Nanobody substitutions at a surface of 3-oxoacyl-[acyl-carrier-protein] reductase

The target is 3-oxoacyl-[acyl-carrier-protein] reductase, an enzyme of fatty acid synthesis. The site is an exposed strand near the start of the chain, together with the loop leading into it and the flanking helices. The binder is a 125-residue nanobody.

Target sequence: MTQPADIERVIDGAATSFGGIDILINNVGGSRGGQTWDTSDDDWNLALDLNLFAAIRASRQAIPIMHQRGGGRIINISSIYGREAGGPMTYNVVKAGMNSWSKSLAKQLAPDGILVNVVAPGSILFPGGSWERRQQDNPEFIANFVRTEMPLGRFGHPEEVAAMVVFLASQRGSLMTGACINVDGCQSRSNI

Starting nanobody: QVQLQESGGGLVQPGGSLRLSCAASGFTFSSYNMGWFRQAPGKEREFVAASISLLGITNYADSVKGRFTISTDNAKNTVYLQMNSLNSGDTAVYYCAATSPNIILSGSSGFVLYWGQGTQVTVSS

Here is the predicted structure of the unmutated complex.
């Protein structure tokens, strides 16, 4: 759950040039709906619509404009839980779908100079986020979680995710397309 | 009703400076990416600069890098463009622009949701 205002606060004052490249960042959605086998169709449809289809619709609107400019960048914020279990079942499906859709889109758009990549964060601590509230509600549980699940001994910070987004959006990321890049301090156990 | 109102344009000699302002009303300023475009006579409107809320960074056209600085004052719902070392190629109508936070204003005017009315900058000896 990364909010635009939270990222903005953390990367204050940095100046970067993108050389006129059009850039779309799909950082949409939130955790919605069910965690169990009996999750309703309505809960499924809501999760898919707010998270996955929102990114697809925004991309569909942006791509013709990027075509006119002869290139562009689309960066989709997914999760390490798009490649392994963790969190609500609907969240896993949405993020796995985002990864798969992003790869297919990258292959289609590469000839047009439109690069598509995924940033897959781990657990990120930010003001007003779910981890901050859980830390306030149950500090011993969170201390144990960090000790056992976070090899760097800490949560990630929004600016650490944003740094990868900036790199991928810039001309320095010109050979990267179709990638899914963890920014998680090795929290994920998946090799893929 | 969303309104963007530019001010600070005018006539300036080569090498001079101007500061443009754009006051926004009718929406929460910090919820948008703000930027500047310009249009010289007989030419297409071109990207100049943007403040990118999501990343907390700024983006500039190559032709203005190092000379122009964009900044924002969220308390006043105002975006600024400080223009230094002006030359005749900078003569244009300058437009304030707003787009959704998911779009980085970088080149295309097609992503702009709201435009200002424009302010004339003329660089003449």
């Amino acid at each position: 759950m990364t909010q635009p205002a939270d990222i903005e606060r953390v990367i204050d004052g940095a100046a970067t040039s993108f050389g006129g490249i059009d850039i779309l960042i799909n950082n949409v959605g939130g955790s919605r709906g069910g965690q169990t086998w009996d999750t309703s169709d309505d809960d499924w449809n809501l999760a898919l619509d707010l998270n996955l289809f929102a990114a697809i619709r925004a991309s569909r609107q942006a791509i013709p404009i990027m075509h006119q400019r002869g290139g562009g960048r689309i960066i989709n914020i997914s999760s390490i839980y798009g490649r392994e279990a963790g969190g609500p079942m609907t969240y896993n499906v949405v993020k796995a779908g985002m990864n798969s859709w992003s790869k297919s889109l990258a292959k289609q758009l590469a000839p047009d100079g439109i690069l598509v990549n995924v940033v897959a964060p781990g657990s990120i601590l930010f003001p007003g986020g779910s981890w901050e509230r859980r830390q306030q509600d149950n500090p011993e549980f969170i201390a144990n979680f960090v000790r056992t699940e976070m090899p760097l001994g800490r949560f990630g910070h929004p600016e650490e995710v944003a740094a990868m987004v900036v790199f991928l959006a810039s001309q320095r990321g010109s050979l990267m397309t179709g990638a899914c890049i963890n920014v998680d301090g090795c929290q994920s156990r998946s090799n893929i | 009703q969303v309104q963007l109102q530019e001010s600070g344009g005018g006539l300036v000699q080569p090498g001079g400076s101007l500061r443009l302002s754009c006051a926004a009303s009718g929406f929460t300023f910090s919820s948008y990416n703000m930027g500047w475009f310009r249009q010289a006579p007989g030419k297409e409107r071109e990207f100049v600069a943007a403040s990118i809320s999501l990343l907390g960074i700024t983006n500039y056209a190559d032709s203005v890098k190092g000379r122009f600085t964009i900044s924002t004052d969220n308390a006043k719902n105002t975006v600024y463009l400080q223009m230094n070392s002006l030359n005749s190629g900078d003569t244009a109508v300058y437009y304030c622009a707003a787009t959704s936070p998911n779009i980085i204003l970088s080149g295309s005017s097609g992503f702009v949701l709201y435009w200002g009315q424009g302010t004339q900058v003329t660089v003449s000896s």

Both chains are numbered sequentially, so nanobody positions do not follow an antibody scheme. Every structure and effect here is computed, with predictions rather than assays deciding each outcome.

At the start, CDR3 runs alongside the target strand, with Asn102 and Ile104 pairing backbone to backbone with target Ile25 and Ile23. CDR2 rests on nearby hydrophobic residues, including target Phe18. All substitutions are in the nanobody. Each variant is made from, and compared with, the best design so far, which I call the working design.

1. Together, p.Ser106Ile and p.Phe111Ser are predicted to impair binding severely. In CDR3, Ser106 hydrogen-bonds to the backbone of target Ile21, while Phe111 lies against target Asp22, Ala62 and Ile65. The variant gives up both a hydroxyl and a large nonpolar ring, and cannot be placed reliably on the target. Either change could be responsible.

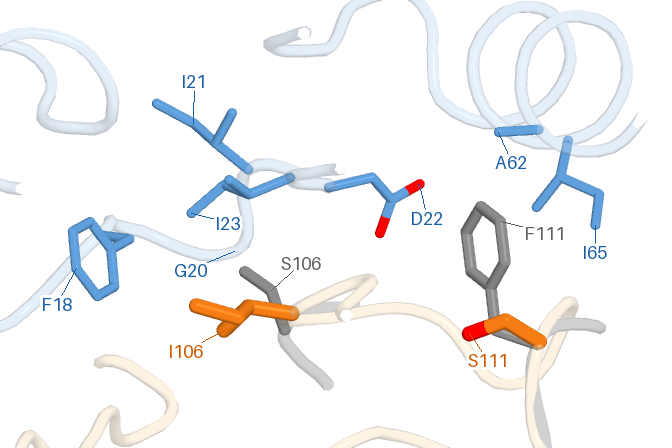
Substitutions p.Ser106Ile and p.Phe111Ser overlaid on the earlier pose near target Ile21, Asp22, Ala62 and Ile65, with old side chains gray, new ones orange and target residues blue. Dashes in these pictures mark polar contacts in a single prediction; the text counts only contacts that most of the models share.

2. The CDR2 pair p.Ser53Gly and p.Leu55Ile is predicted to destabilize the complex. Ser53 has no persistent target contact, but Leu55 sits against target Ile25, Ala162 and Val165. Isoleucine branches closer to the backbone and may fit less well, while glycine may loosen the loop. The variant's placement is too uncertain to tell.

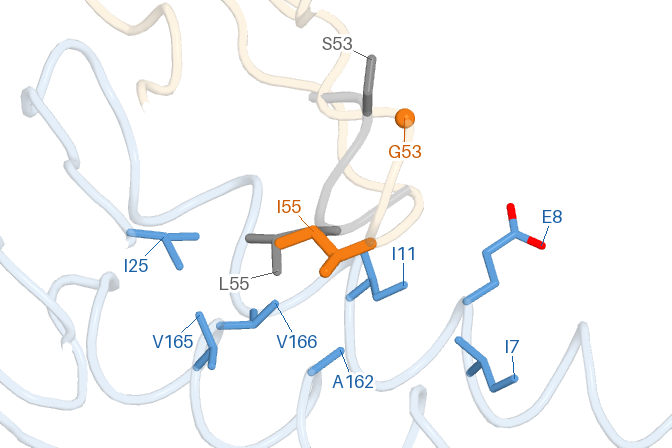
Substitutions p.Leu55Ile and p.Ser53Gly, with target Ile25, Ala162 and Val165.

3. With p.Ser106Asp and p.Ser108Glu, the prediction is strongly impaired binding. The original CDR3 serines bond to the backbone of target Ile21 and, through the main chain of Ser108, to target Asp22. No dependable pose emerges for the variant. Added carboxylates plausibly repel Asp22, despite the positive charge of target Arg69 nearby.

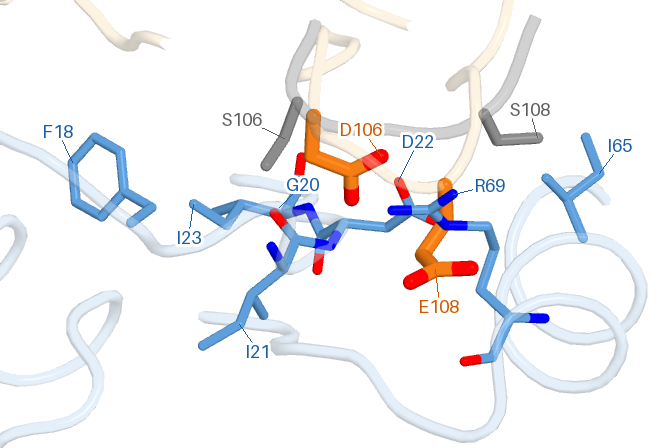
Substitutions p.Ser108Glu and p.Ser106Asp overlaid on the earlier pose, with target Ile21, Asp22 and Arg69.

4. Combining p.Gly56Arg with p.Phe111Ser is predicted to destabilize the complex greatly. Gly56 in CDR2 only grazes target Ile11, Asp12 and Gly13, and arginine adds considerable bulk there. The Phe111 ring is removed again, and again the binding mode is unresolved. That makes the phenylalanine a suspect, though its replacement has not been tested alone.

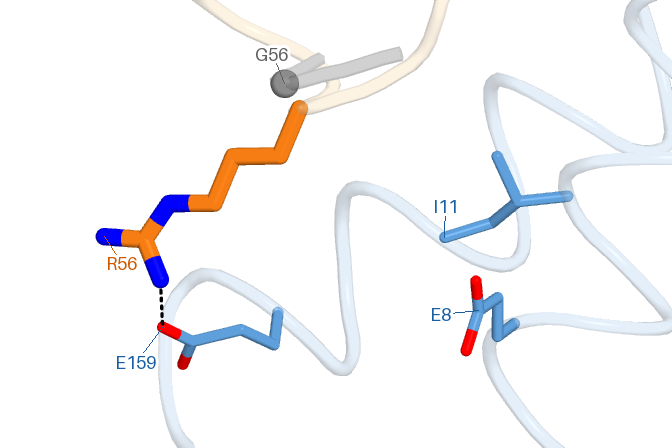
Substitution p.Gly56Arg, with target Glu8, Ile11 and Glu159.

5. A large predicted impairment of binding follows p.Leu55Gly and p.Gly107Arg. Glycine removes the side chain that covers target Ile25, Ala162 and Val165. Arginine enters CDR3 where Gly107 skims target Gly20, Asp22 and Arg69. Lost packing and crowding are both plausible, but the variant has no trustworthy pose, and the starting sequence remains the working design.

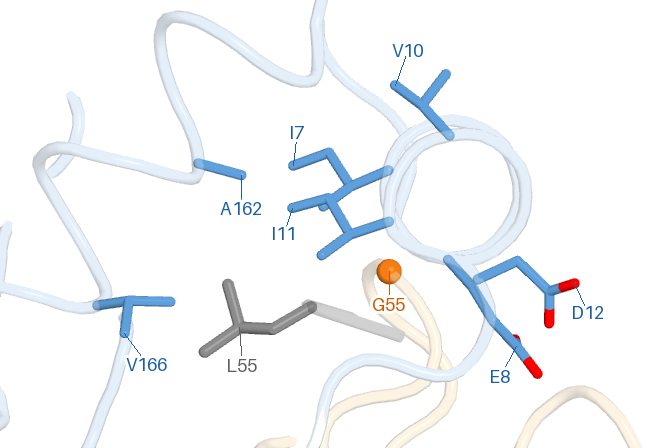
Substitution p.Leu55Gly overlaid on the earlier pose, with target Ile7, Ile11, Ala162 and Val166.

6. Together, p.Thr58Ala and p.Ser106Gly are predicted to improve binding greatly. Thr58 in CDR2 only brushes target Thr16, whereas Ala58 contacts target Ile11 and pairs its backbone with target Asp12. Position 106 trades its side-chain bond to target Ile21 for a main-chain bond to target Asp22. Phe111 gains target Met66, and framework Tyr60 and Ile70 join the interface, although Leu55 loses target Val165. Smaller residues may let the backbones approach more closely. Both substitutions enter the working design.

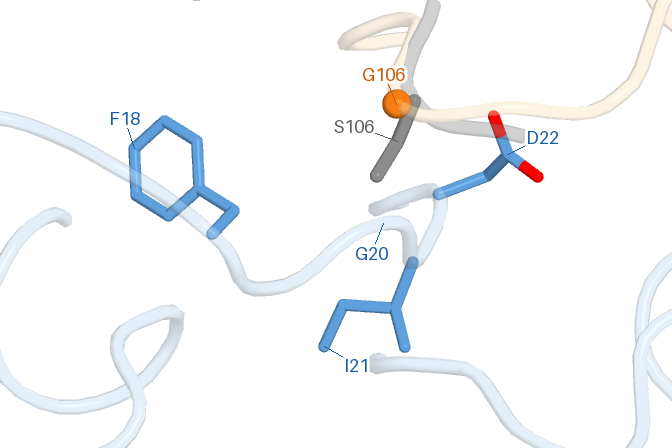
Substitution p.Ser106Gly, with target Phe18, Gly20, Ile21 and Asp22.

7. The CDR3 substitutions p.Leu105Ala and p.Leu113Ser are predicted to destabilize the complex substantially. Leu105 only skims target Ile21 and Asp22, Ala105 still skims Asp22, and position 113 stays clear of the target. Phe111 loses target Met66, but other packing appears, so the contacts explain little. The leucines may support the loop's own shape.

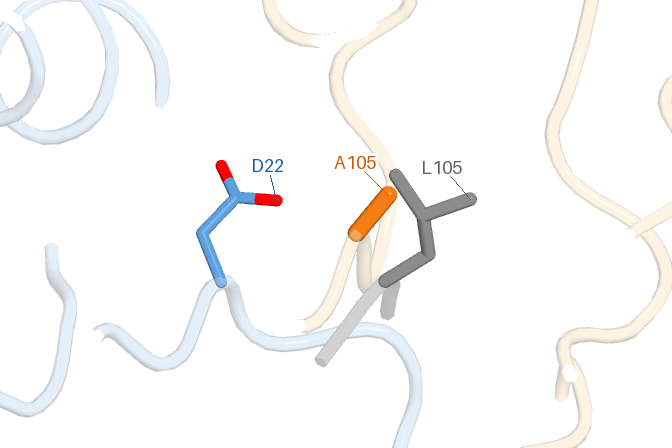
Substitution p.Leu105Ala, with target Asp22.

8. Introducing p.Ser53Arg and p.Asn102Gln is predicted to stabilize the complex. Position 53 has no lasting target contact as either residue. Gln102 keeps the backbone pairing with target Ile25, and its longer side chain adds packing on target Leu24 and a hydrogen bond to target Asn26. Ala58 now pairs with target Ala14 and Thr16, and Leu55 regains target Val165, while some framework contacts lapse. Glutamine offers the more visible explanation, but its effect is not isolated. Both are carried forward.

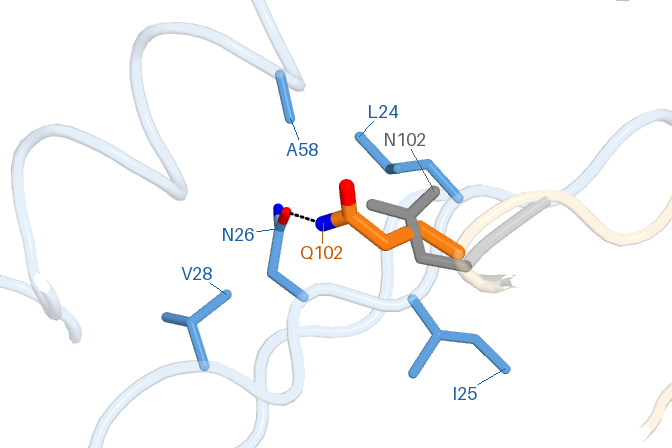
Substitution p.Asn102Gln, with target Leu24, Ile25 and Asn26.

9. The variant carrying p.Leu55Phe and p.Ile103Val is predicted to impair binding. Phe55 keeps the leucine's partners and adds target Ile7, Ile11 and Val166, while the shorter Val103 in CDR3 largely withdraws from target Leu24. The nanobody shifts, breaking the bonds from Ala58 to target Ala14 and Thr16 and from Asn59 to target Phe18. Broader hydrophobic contact apparently does not make up for these losses.

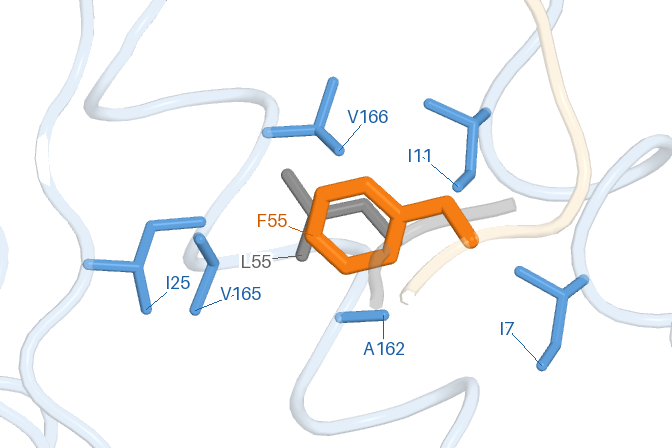
Substitution p.Leu55Phe, with target Ile7, Ile11, Ile25, Ala162, Val165 and Val166.

10. With p.Ile52Val in CDR2 and p.Ser109Gly in CDR3, binding is predicted to improve. Neither position holds a consistent target contact before or after, so the interface contacts do not explain the gain. An effect on loop conformation is possible. The working design takes both.

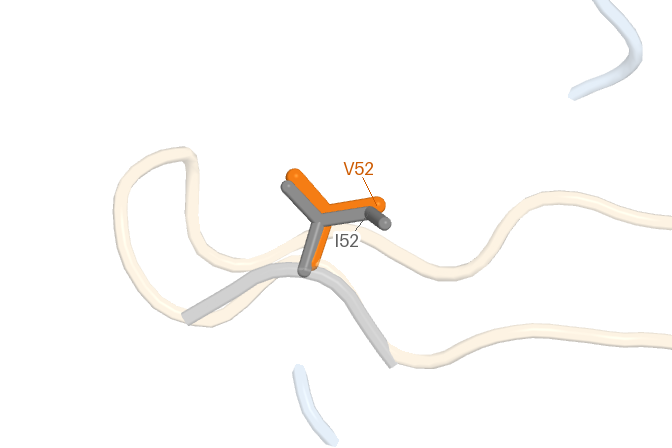
Substitution p.Ile52Val, with no target residue near enough to be drawn.

11. The reversions p.Ala58Thr and p.Gly106Ser are predicted to destabilize the complex. Thr58 preserves the backbone pairing with target Ala14 and Thr16. Gly106 uses its main chain to bind target Ile21 and Asp22, whereas Ser106 makes only a side-chain bond to the Ile21 backbone. Gly107 also loses its bond to target Asp22, and Gln102 leaves target Leu24. The visible changes point toward position 106, without excluding position 58.

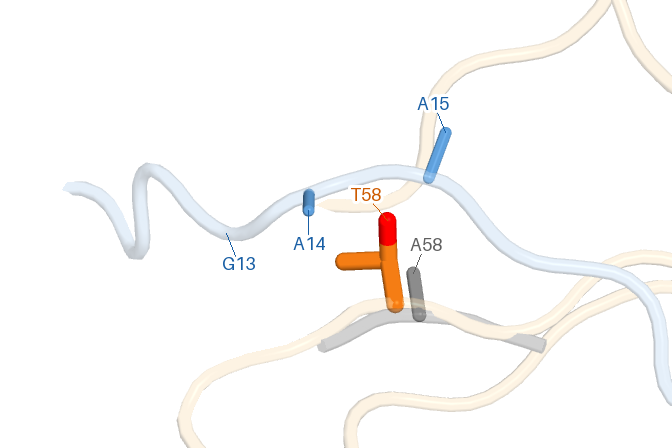
Substitution p.Ala58Thr, with target Gly13, Ala14 and Ala15.

12. In CDR2, p.Leu54Phe with p.Asn59Gly is predicted to impair binding sharply. Leu54 contacts target Ile25 and Asn27, but the phenylalanine keeps only Ile25, which neighboring Leu55 now loses. Asn59 both lies against target Phe18 and bonds to its backbone, and glycine retains only a glancing contact. Ser108 exchanges its bond to target Asp22 for one to target Arg69. Both substitutions seem to loosen the fit.

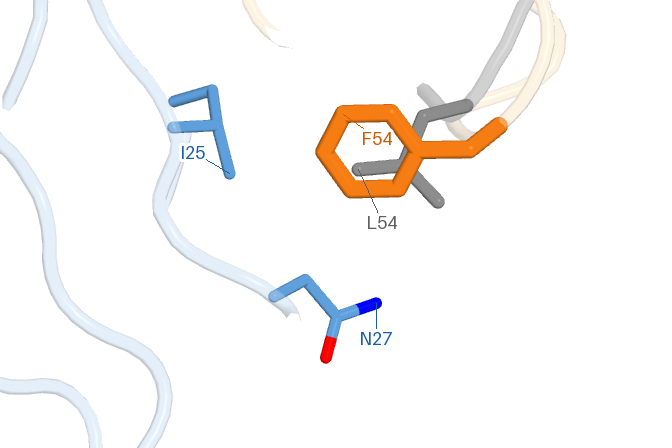
Substitution p.Leu54Phe, with target Ile25 and Asn27.

13. Strong destabilization of the complex is predicted for p.Gly107Thr with p.Phe111Leu. Thr107 keeps the main-chain bond to target Asp22, adds a side-chain bond to it and touches target Gly20. Framework Glu44 also forms a salt bridge with target Arg69. However, Leu111 falls short of target Met66, and Gln102 loses target Leu24. Reduced packing, or strain from replacing glycine, may outweigh the polar gains.

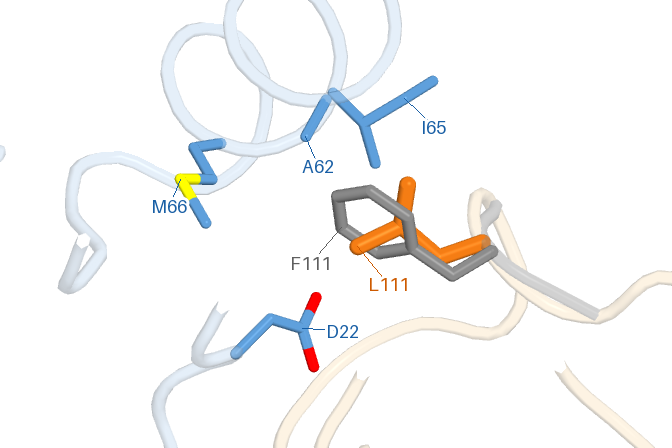
Substitution p.Phe111Leu, with target Asp22, Ala62, Ile65 and Met66.

14. Pairing p.Gly106Ser with p.Gly110Ala is predicted to impair binding greatly. Ser106 replaces the glycine's main-chain bonds to target Ile21 and Asp22 with side-chain bonds to the backbone of target Gly20 and Ile21. Ala110, like the glycine, only brushes target Ile65, yet Phe111 loses target Met66. Side chains at these positions may restrict how CDR3 turns.

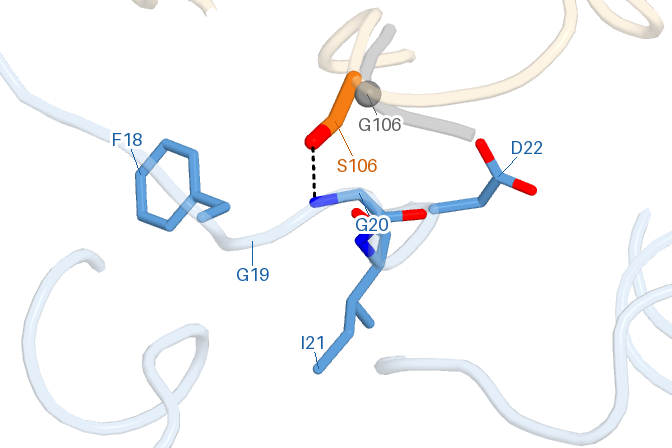
Substitution p.Gly106Ser, with target Gly20, Ile21 and Asp22.

15. Together, p.Leu55Gly and p.Asn59Ala are predicted to destabilize the complex severely. The variant lacks both the leucine that covers target Ile25, Ala162 and Val165 and the amide that bonds to the backbone of target Phe18. Its position on the target is uncertain, as one might expect if CDR2 has lost its anchors.

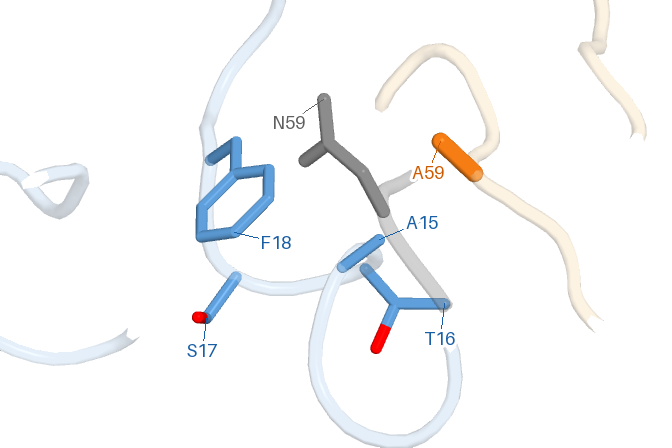
Substitution p.Asn59Ala, with target Thr16, Ser17 and Phe18.

16. For p.Leu55Phe with p.Ser108Ile, the prediction is heavily impaired binding. Phe55 adds target Val161 to the leucine's contacts. Ile108 loses the serine's main-chain bond to target Asp22 and only grazes that polar region. As in variant 9, the nanobody moves, and Ala58 and Asn59 lose their bonds to the target backbone. The shared ring may displace CDR2, with isoleucine adding a penalty of its own.

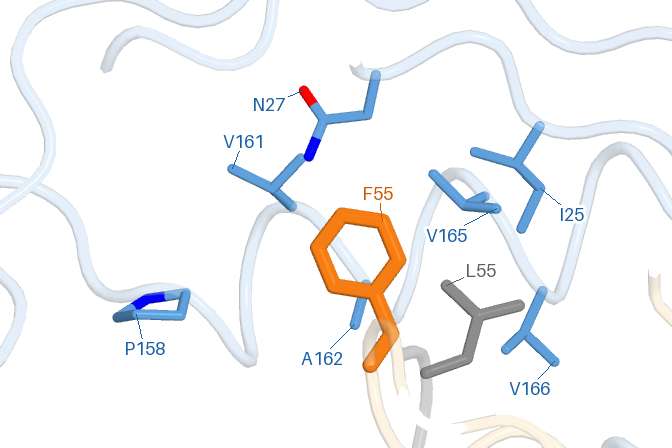
Substitution p.Leu55Phe, with target Ile25, Val161, Ala162 and Val165.

17. The combination of p.Leu55Phe and p.Gly106Ser is predicted to destabilize the complex greatly. Here Phe55 keeps target Ala162 and Val165 but loses target Ile25, and Ile57 leaves target Phe18. Ser106 contacts target Gly20 and Ile21 and retains the bond to target Asp22, but gives up the backbone-to-backbone pairing with Ile21. The ring's contacts differ among variants, which suggests that it lacks a good seat.

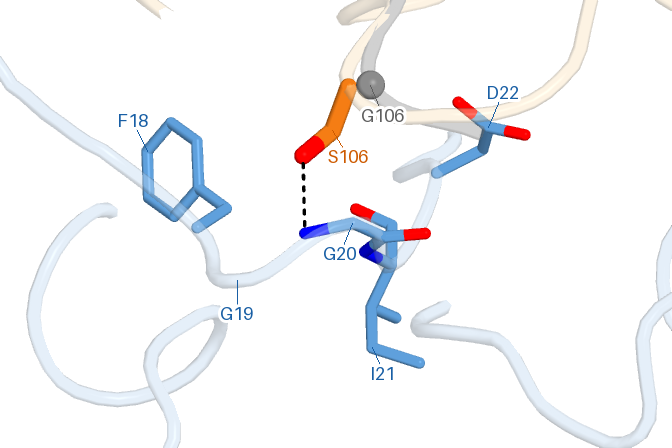
Substitution p.Gly106Ser, with target Phe18, Gly20, Ile21 and Asp22.

The best design overall is variant 10, which carries p.Ile52Val, p.Ser53Arg, p.Thr58Ala, p.Asn102Gln, p.Ser106Gly and p.Ser109Gly. Its interface is modelled with confidence, and it is predicted to bind far better than the starting nanobody.

Final nanobody: QVQLQESGGGLVQPGGSLRLSCAASGFTFSSYNMGWFRQAPGKEREFVAASVRLLGIANYADSVKGRFTISTDNAKNTVYLQMNSLNSGDTAVYYCAATSPQIILGGSGGFVLYWGQGTQVTVSS

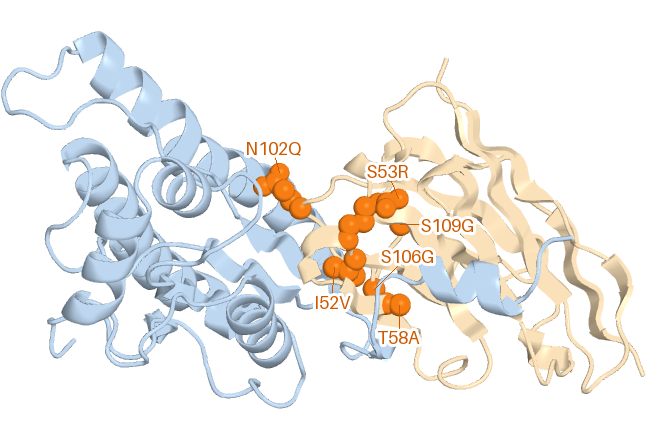
The whole final complex, with the target pale blue, the nanobody pale orange and side chains that differ from the start as orange spheres.

Because substitutions came in pairs, preferences at single positions remain inferences. The predictions favor a binder that pairs with the target's backbone along two stretches. In CDR3, Gln102, Ile104 and Gly106 pair with target Ile25, Ile23 and Ile21, and the main chain of Gly106, Gly107 and Ser108 bonds to target Asp22. On the CDR2 side, Gly56, Ala58 and framework Tyr60 pair with the target between Gly13 and Thr16. Small residues suit the close approaches, especially glycine at nanobody position 106.

Around this pairing, the predictions favor leucines at nanobody positions 54 and 55 over target Ile25, isoleucine at 103 against target Leu24, and phenylalanine at 111 against target Ala62, Ile65 and Met66. Amides suit position 59, beside target Phe18, and position 102, where glutamine reaches target Asn26. The predictions disfavor acidic or bulky side chains at nanobody positions 106 to 108, aromatic rings at 54 or 55, and trimming Leu55, Asn59, Phe111 or the Leu105 and Leu113 pair. Extra contacts bring no predicted benefit in variants that also disturb the backbone pairing.